The target is an XRE family transcriptional regulator from Lachnospiraceae, possibly a single domain of it.

Target sequence: MVGKMPEFKDMLKYFRIKEGLSQSELAEKLGMSASRISMYEVGKREPDFESEEKIADFFNTDLNTLRGRDVETNSNKISDPDIRRIQRAREKMSEQEKSKMMKILEASFDDYFGDDFIDEDND

The site spans its N-terminal loop, the following helix, and a later helix end and loop. The binder is a 126-residue nanobody, numbered sequentially rather than by an antibody scheme.

Starting sequence: QVQLVESGGGLVQAGDSLRLSCAASGRTLFIATMAWFRQAPGKEREFVAAINLLGGSTYYADSVRGRFTISKDNAKNTVNLRMNSLKSEDTAIYYCAAGFILDVGGFEDEESYAYWGQGTQVTVSS

Backbone model:
Amino acid sequence: MVGKMPEFKDMLKYFRIKEGLSQSELAEKLGMSASRISMYEVGKREPDFESEEKIADFFNTDLNTLRGRDVETNSNKISDPDIRRIQRAREKMSEQEKSKMMKILEASFDDYFGDDFIDEDND
Amino acid sequence: QVQLVESGGGLVQAGDSLRLSCAASGRTLFIATMAWFRQAPGKEREFVAAINLLGGSTYYADSVRGRFTISKDNAKNTVNLRMNSLKSEDTAIYYCAAGFILDVGGFEDEESYAYWGQGTQVTVSS
């Protein structure tokens, strides 16, 4: 017996239907045209990397899953899409950039980081 | 890789009811439809019923429509086939199948399903 395995087009359609969205509604939420979503789902157009990341973040999934790759890569999934995006960005950063990011966050949102850090240079 | 395990087969009398279950395990994200097929002695395997796991839509072969009911339990990744008013013609090995089928059509085709169970025997004596 030969079965059909999913590809990006199939996974996009699957996640869209699972969320109860029309192609137009998904396009609106992603900031894309409905025509682009339709072309993705019929396989006439492939997403670029930025678009694929945006789609994966929206559905709170990883790129391998979105591509229909049945691989056991990441064992722990972060449920918040904003946190997932931050994680991916940090993976591309140098140690200096990571440190700068944390200082900005701690300075801007100190109420939420108070347990671990006390900034004695307030000004 | 998905593994399917059927249960609930057996010997019953004509007019009786029987419930088959199919449990899916493994990487079940990659299945969107589950179905039952059956193969009677000396015959080709034939479609019985299918259910879309996302929307819950059901499909039946004409020979079982009105007598059989397919249902799902999404929490357990389990599909059930309730078989009422059984006839001797329903005697067969019943196979559970799973595939990634999102569109209308293709539910009746064995080639649409990537994963298959080993089957469970149902025998209906007259």

However plausible, all structures and binding effects here are computed, not measured. Each candidate is made from the parent sequence, the best design so far.

## Candidate 1: L29F and L102M

Binder L29 in CDR1 touches target Y14 and T65, while L102 in CDR3 touches target K13 and Y14. Does the L29F/L102M variant outperform the parent sequence?

No, it is predicted to underperform. No reliable bound arrangement emerges, and neither change can be singled out.

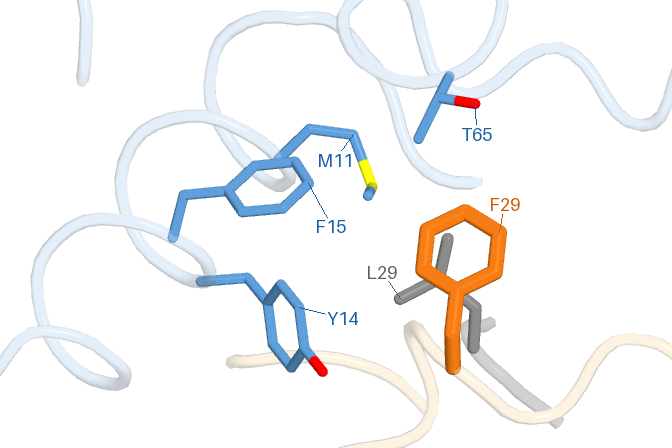
L29F, with the old side chain gray, the new one orange, and target M11, Y14, F15 and T65 blue. The close-ups each come from a single predicted structure, whose polar contacts are dashed; the text follows the consensus of the predictions, so the two can differ.

## Candidate 2: R27Y

Binder R27 in CDR1 forms a salt bridge with target D70 and a hydrogen bond to V71's backbone. What is the expected outcome of R27Y?

Binding is likely impaired. The new contacts are uncertain, but tyrosine cannot replace the charge pair, which may explain the loss.

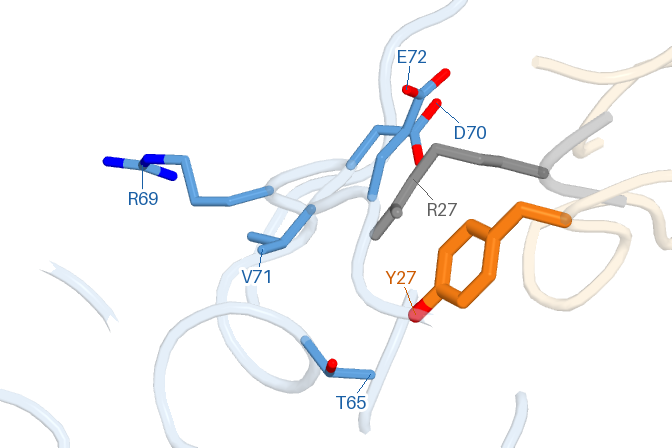
R27Y beside target D70, V71 and E72.

## Candidate 3: R27K and F30N

In CDR1, R27 pairs with target D70, and F30 rests against target P6, M11, G68 and D70. How do R27K and F30N alter recognition?

Predicted recognition worsens sharply, with no dependable placement. Lysine keeps the charge, so losing the ring is a plausible, though unisolated, cause.

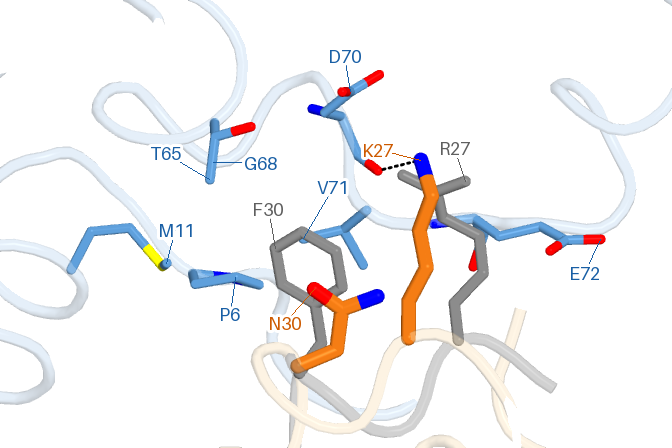
R27K and F30N with target P6, M11, D70 and V71.

## Candidate 4: L102F and Y115K

In CDR3, L102 lies against target K13 and Y14, and Y115 grazes target M5. If L102F and Y115K were the only differences, would binding stay the same?

No, it is predicted to fall steeply. Without a trustworthy model of the complex, contacts cannot explain why.

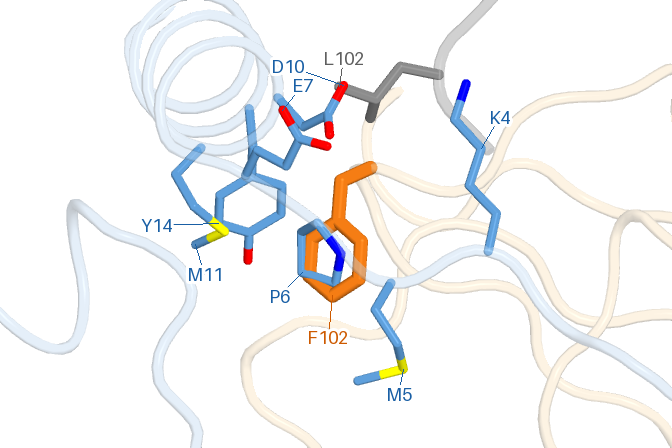
L102F overlaid on the parent's pose, near target D10, M11 and Y14.

## Candidate 5: I31T and A114S

Binder I31 in CDR1 has no lasting target contact, while A114 in CDR3 touches target G3. How would I31T and A114S change engagement?

They weaken modelled engagement. Both add polarity, but the binder's placement is uncertain and the cause unclear.

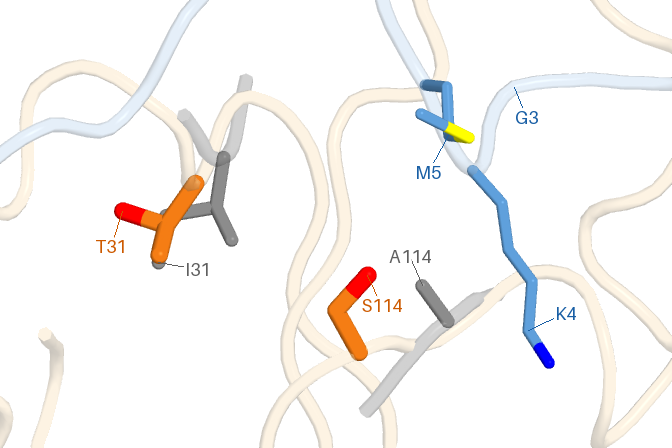
I31T and A114S, with target G3, K4 and M5.

## Candidate 6: A114N

Binder A114 offers target G3 only a methyl side chain. Does the A114N variant outperform the parent sequence?

No, predicted performance is on par. Asparagine keeps the contact and hydrogen-bonds to G3's backbone, perhaps just repaying the cost of shedding water. The starting design remains the parent sequence.

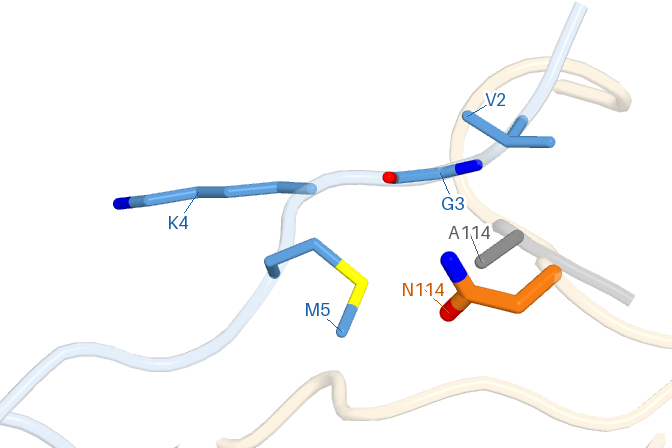
A114N beside target V2, G3, K4 and M5.

## Candidate 7: F100Y and D103Q

In CDR3, F100 sits among target P6, D10, M11 and Y14, and D103 forms a salt bridge with target K13. What should we expect from F100Y and D103Q?

Binding is likely much impaired, and no clear docking emerges. Burying a hydroxyl, losing the charge pair, or both could be responsible.

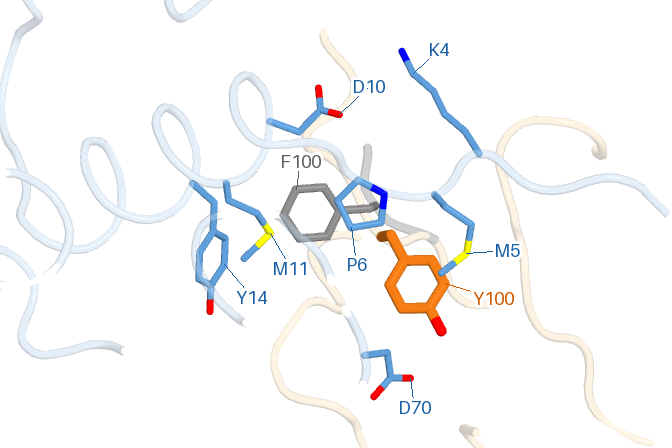
F100Y overlaid on the parent's pose, among target P6, D10, M11 and Y14.

## Candidate 8: F100Q

Binder F100 meets a largely nonpolar patch that includes target P6, M11 and Y14. How does F100Q alter recognition?

Computed recognition worsens greatly. The new contacts are unresolved, but a flexible amide probably covers this patch poorly compared with a phenyl ring.

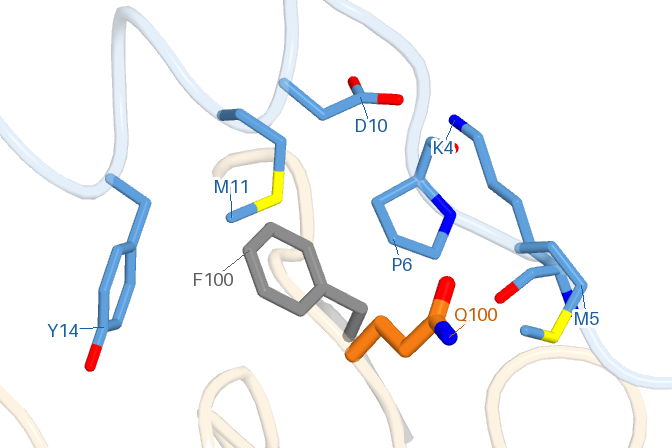
F100Q overlaid on the parent's pose, near target P6, M11 and Y14.

## Candidate 9: R27Y and L29Q

Binder R27 holds target D70 and V71, and binder L29 touches target Y14 and T65. With R27Y and L29Q together, would binding stay the same?

No, it is predicted to increase, and both changes carry forward. The binder shifts: Y27 lies along target V71 through N74, and Q29 hydrogen-bonds through its backbone to target Y14. Binder F30 trades target G68 and D70 for Y14, F15 and V71, while binder F100 leaves target D10.

Since R27Y alone does worse, L29Q may permit an arrangement that suits tyrosine and gives F30 more hydrophobic neighbors.

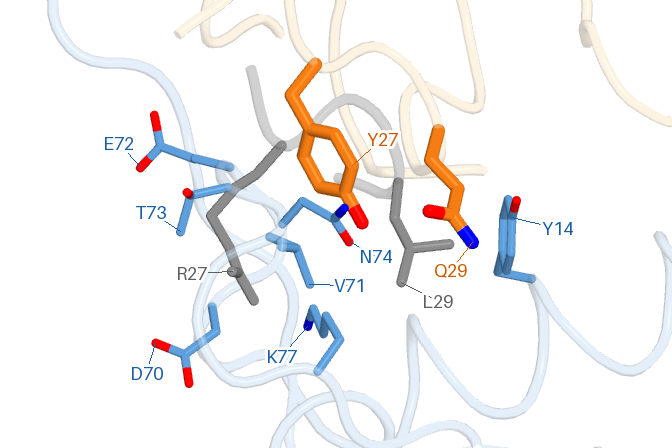
R27Y and L29Q with target Y14 and V71 through N74.

## Candidate 10: F30G and L54D

Binder F30 now nestles among target M11, Y14, F15, T65 and V71, while L54 in CDR2 touches target Y14, I17 and K18. How would F30G and L54D change engagement?

They greatly weaken predicted engagement, leaving no convincing placement. Removing a ring and charging a nonpolar contact could both be costly.

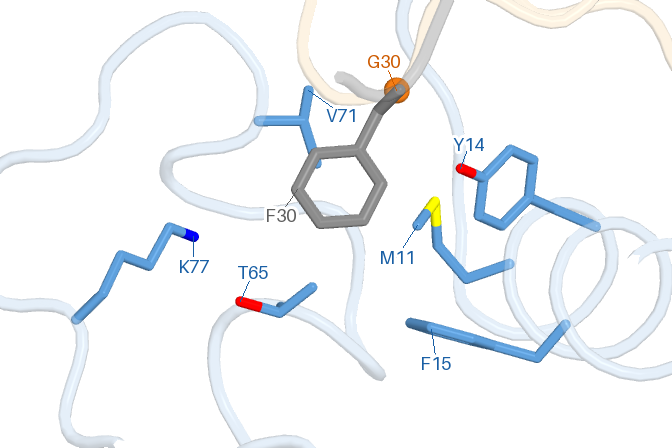
F30G overlaid on the parent's pose, among target M11, Y14, F15 and V71.

## Candidate 11: Y27R and Q29E

Binder Y27 lines the target's V71–N74 loop, and binder Q29's backbone bonds to target Y14. Does the Y27R/Q29E variant outperform the parent sequence?

No, it is predicted to underperform, with its geometry uncertain. Lost ring packing or the new charges may disfavor the shifted arrangement.

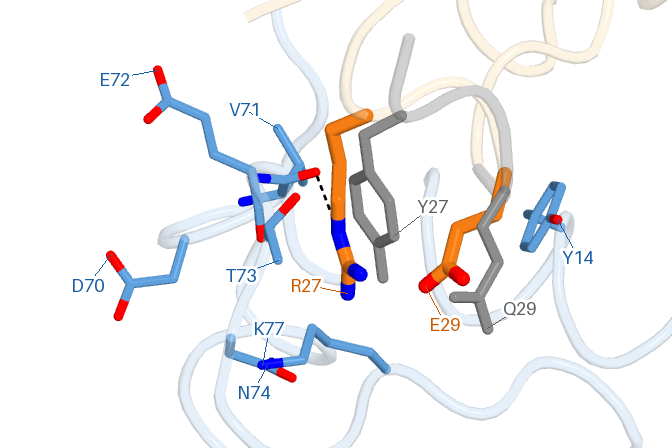
Y27R and Q29E with target Y14 and D70 through N74.

## Candidate 12: A114N

Binder A114 still touches target G3. What is the expected outcome of A114N in the current parent sequence?

Binding is likely improved, and the change is kept. Asparagine retains the contact and hydrogen-bonds to the backbones of target G3 and K4. The shifted arrangement may bring K4 within reach, which could explain why a previously neutral change now helps.

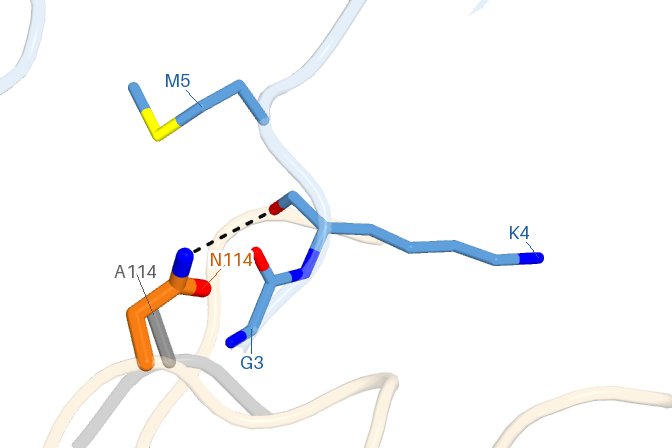
A114N beside target G3, K4 and M5.

## Candidate 13: G55E and S112R

Binder G55 in CDR2 makes no persistent contact, and S112 in CDR3 only brushes target K4. How do G55E and S112R alter recognition?

Predicted recognition improves, and both carry forward. E55 reaches target I17, while R112 merely skims target G3 and K4. Binder D103 gains a salt bridge to target K13 relative to the parent, and binder N114 loses its hydrogen bond to target G3. The added packing and charge pair may outweigh that loss, but neither change earns separate credit.

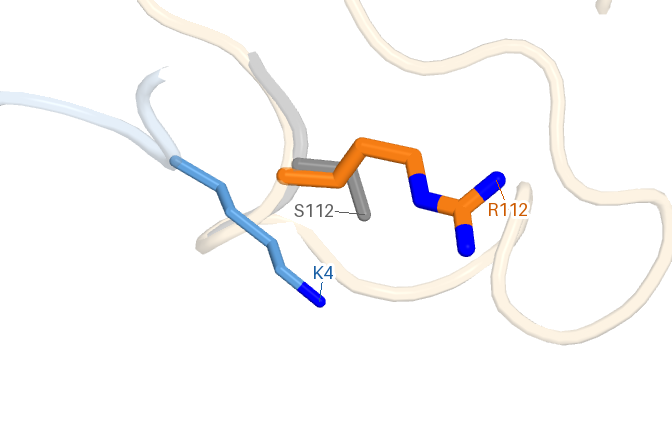
S112R near target K4.

## Candidate 14: N114L

Binder N114 touches target G3 and hydrogen-bonds to K4's backbone. If N114L were the only difference, would binding stay the same?

No, it is predicted to drop sharply. Leucine touches target G3 and M5, but its side chain cannot hydrogen-bond. Binder F100 loses target M5, and binder I101 and E111 lose their packing and backbone bond, respectively, with target K4. Because alanine is tolerated earlier, leucine's bulk may also be displacing the target's N-terminal loop.

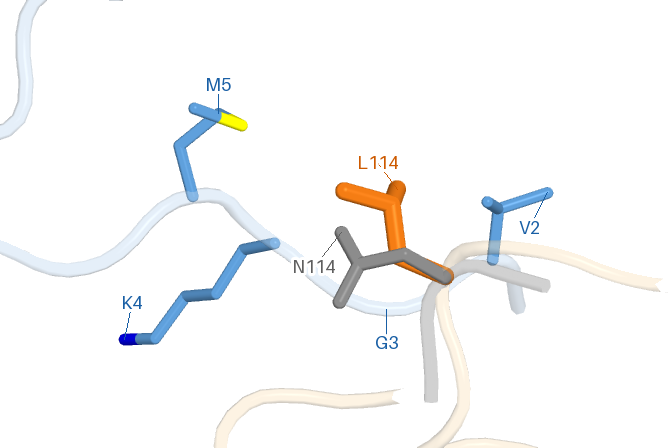
N114L beside target G3, K4 and M5.

## Candidate 15: Y27R and I101V

Binder Y27 covers target V71 through N74, and I101 in CDR3 touches target K4, P6 and D10. How would Y27R and I101V change engagement?

They greatly weaken modelled engagement. Arginine touches target T73 and N74 and bonds to the E72 and T73 backbones, without recovering the D70 salt bridge. Valine loses target P6. Reduced packing at either position may be responsible.

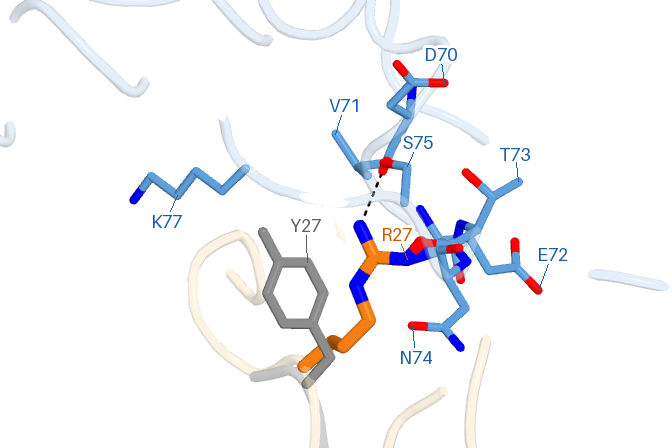
Y27R beside target D70 through N74.

## What this target wants

Candidate 13 is the best overall. It carries R27Y, L29Q, G55E, S112R and A114N, and is predicted to bind far better than the start, with a confidently modelled interface.

Final sequence: QVQLVESGGGLVQAGDSLRLSCAASGYTQFIATMAWFRQAPGKEREFVAAINLLEGSTYYADSVRGRFTISKDNAKNTVNLRMNSLKSEDTAIYYCAAGFILDVGGFEDEERYNYWGQGTQVTVSS

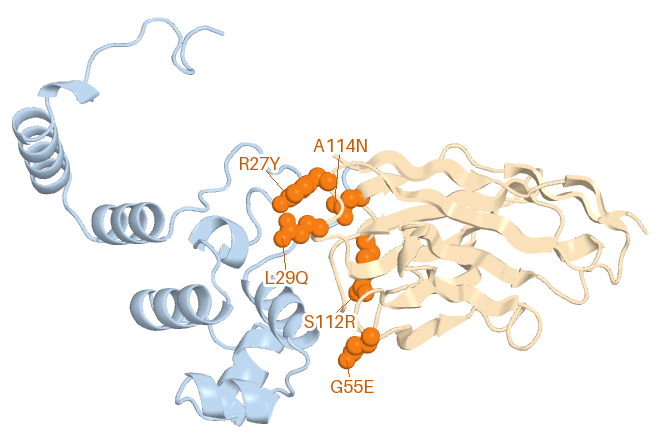
The final complex, with the target pale blue, the binder pale orange and changed side chains as orange spheres.

The predictions favor a hydrophobic center: binder F30 against target M11, Y14 and F15, binder F100 and I101 around target P6, and binder L54 and L102 beside target Y14.

Around it, they favor binder Y27 along the target's V71–N74 loop when accompanied by Q29, and a small amide at 114 bonding to target K4's backbone. Acidic binder D103 pairs with target K9 and K13, although it lies near the like-charged D10. Binder E55 and R112 are supported only as a pair.

They argue against glutamine at binder position 100 and leucine at 114 and, on the weaker evidence of paired changes, against removing the F30 ring or replacing L102. A change that disappoints in one background can be worth testing again in another.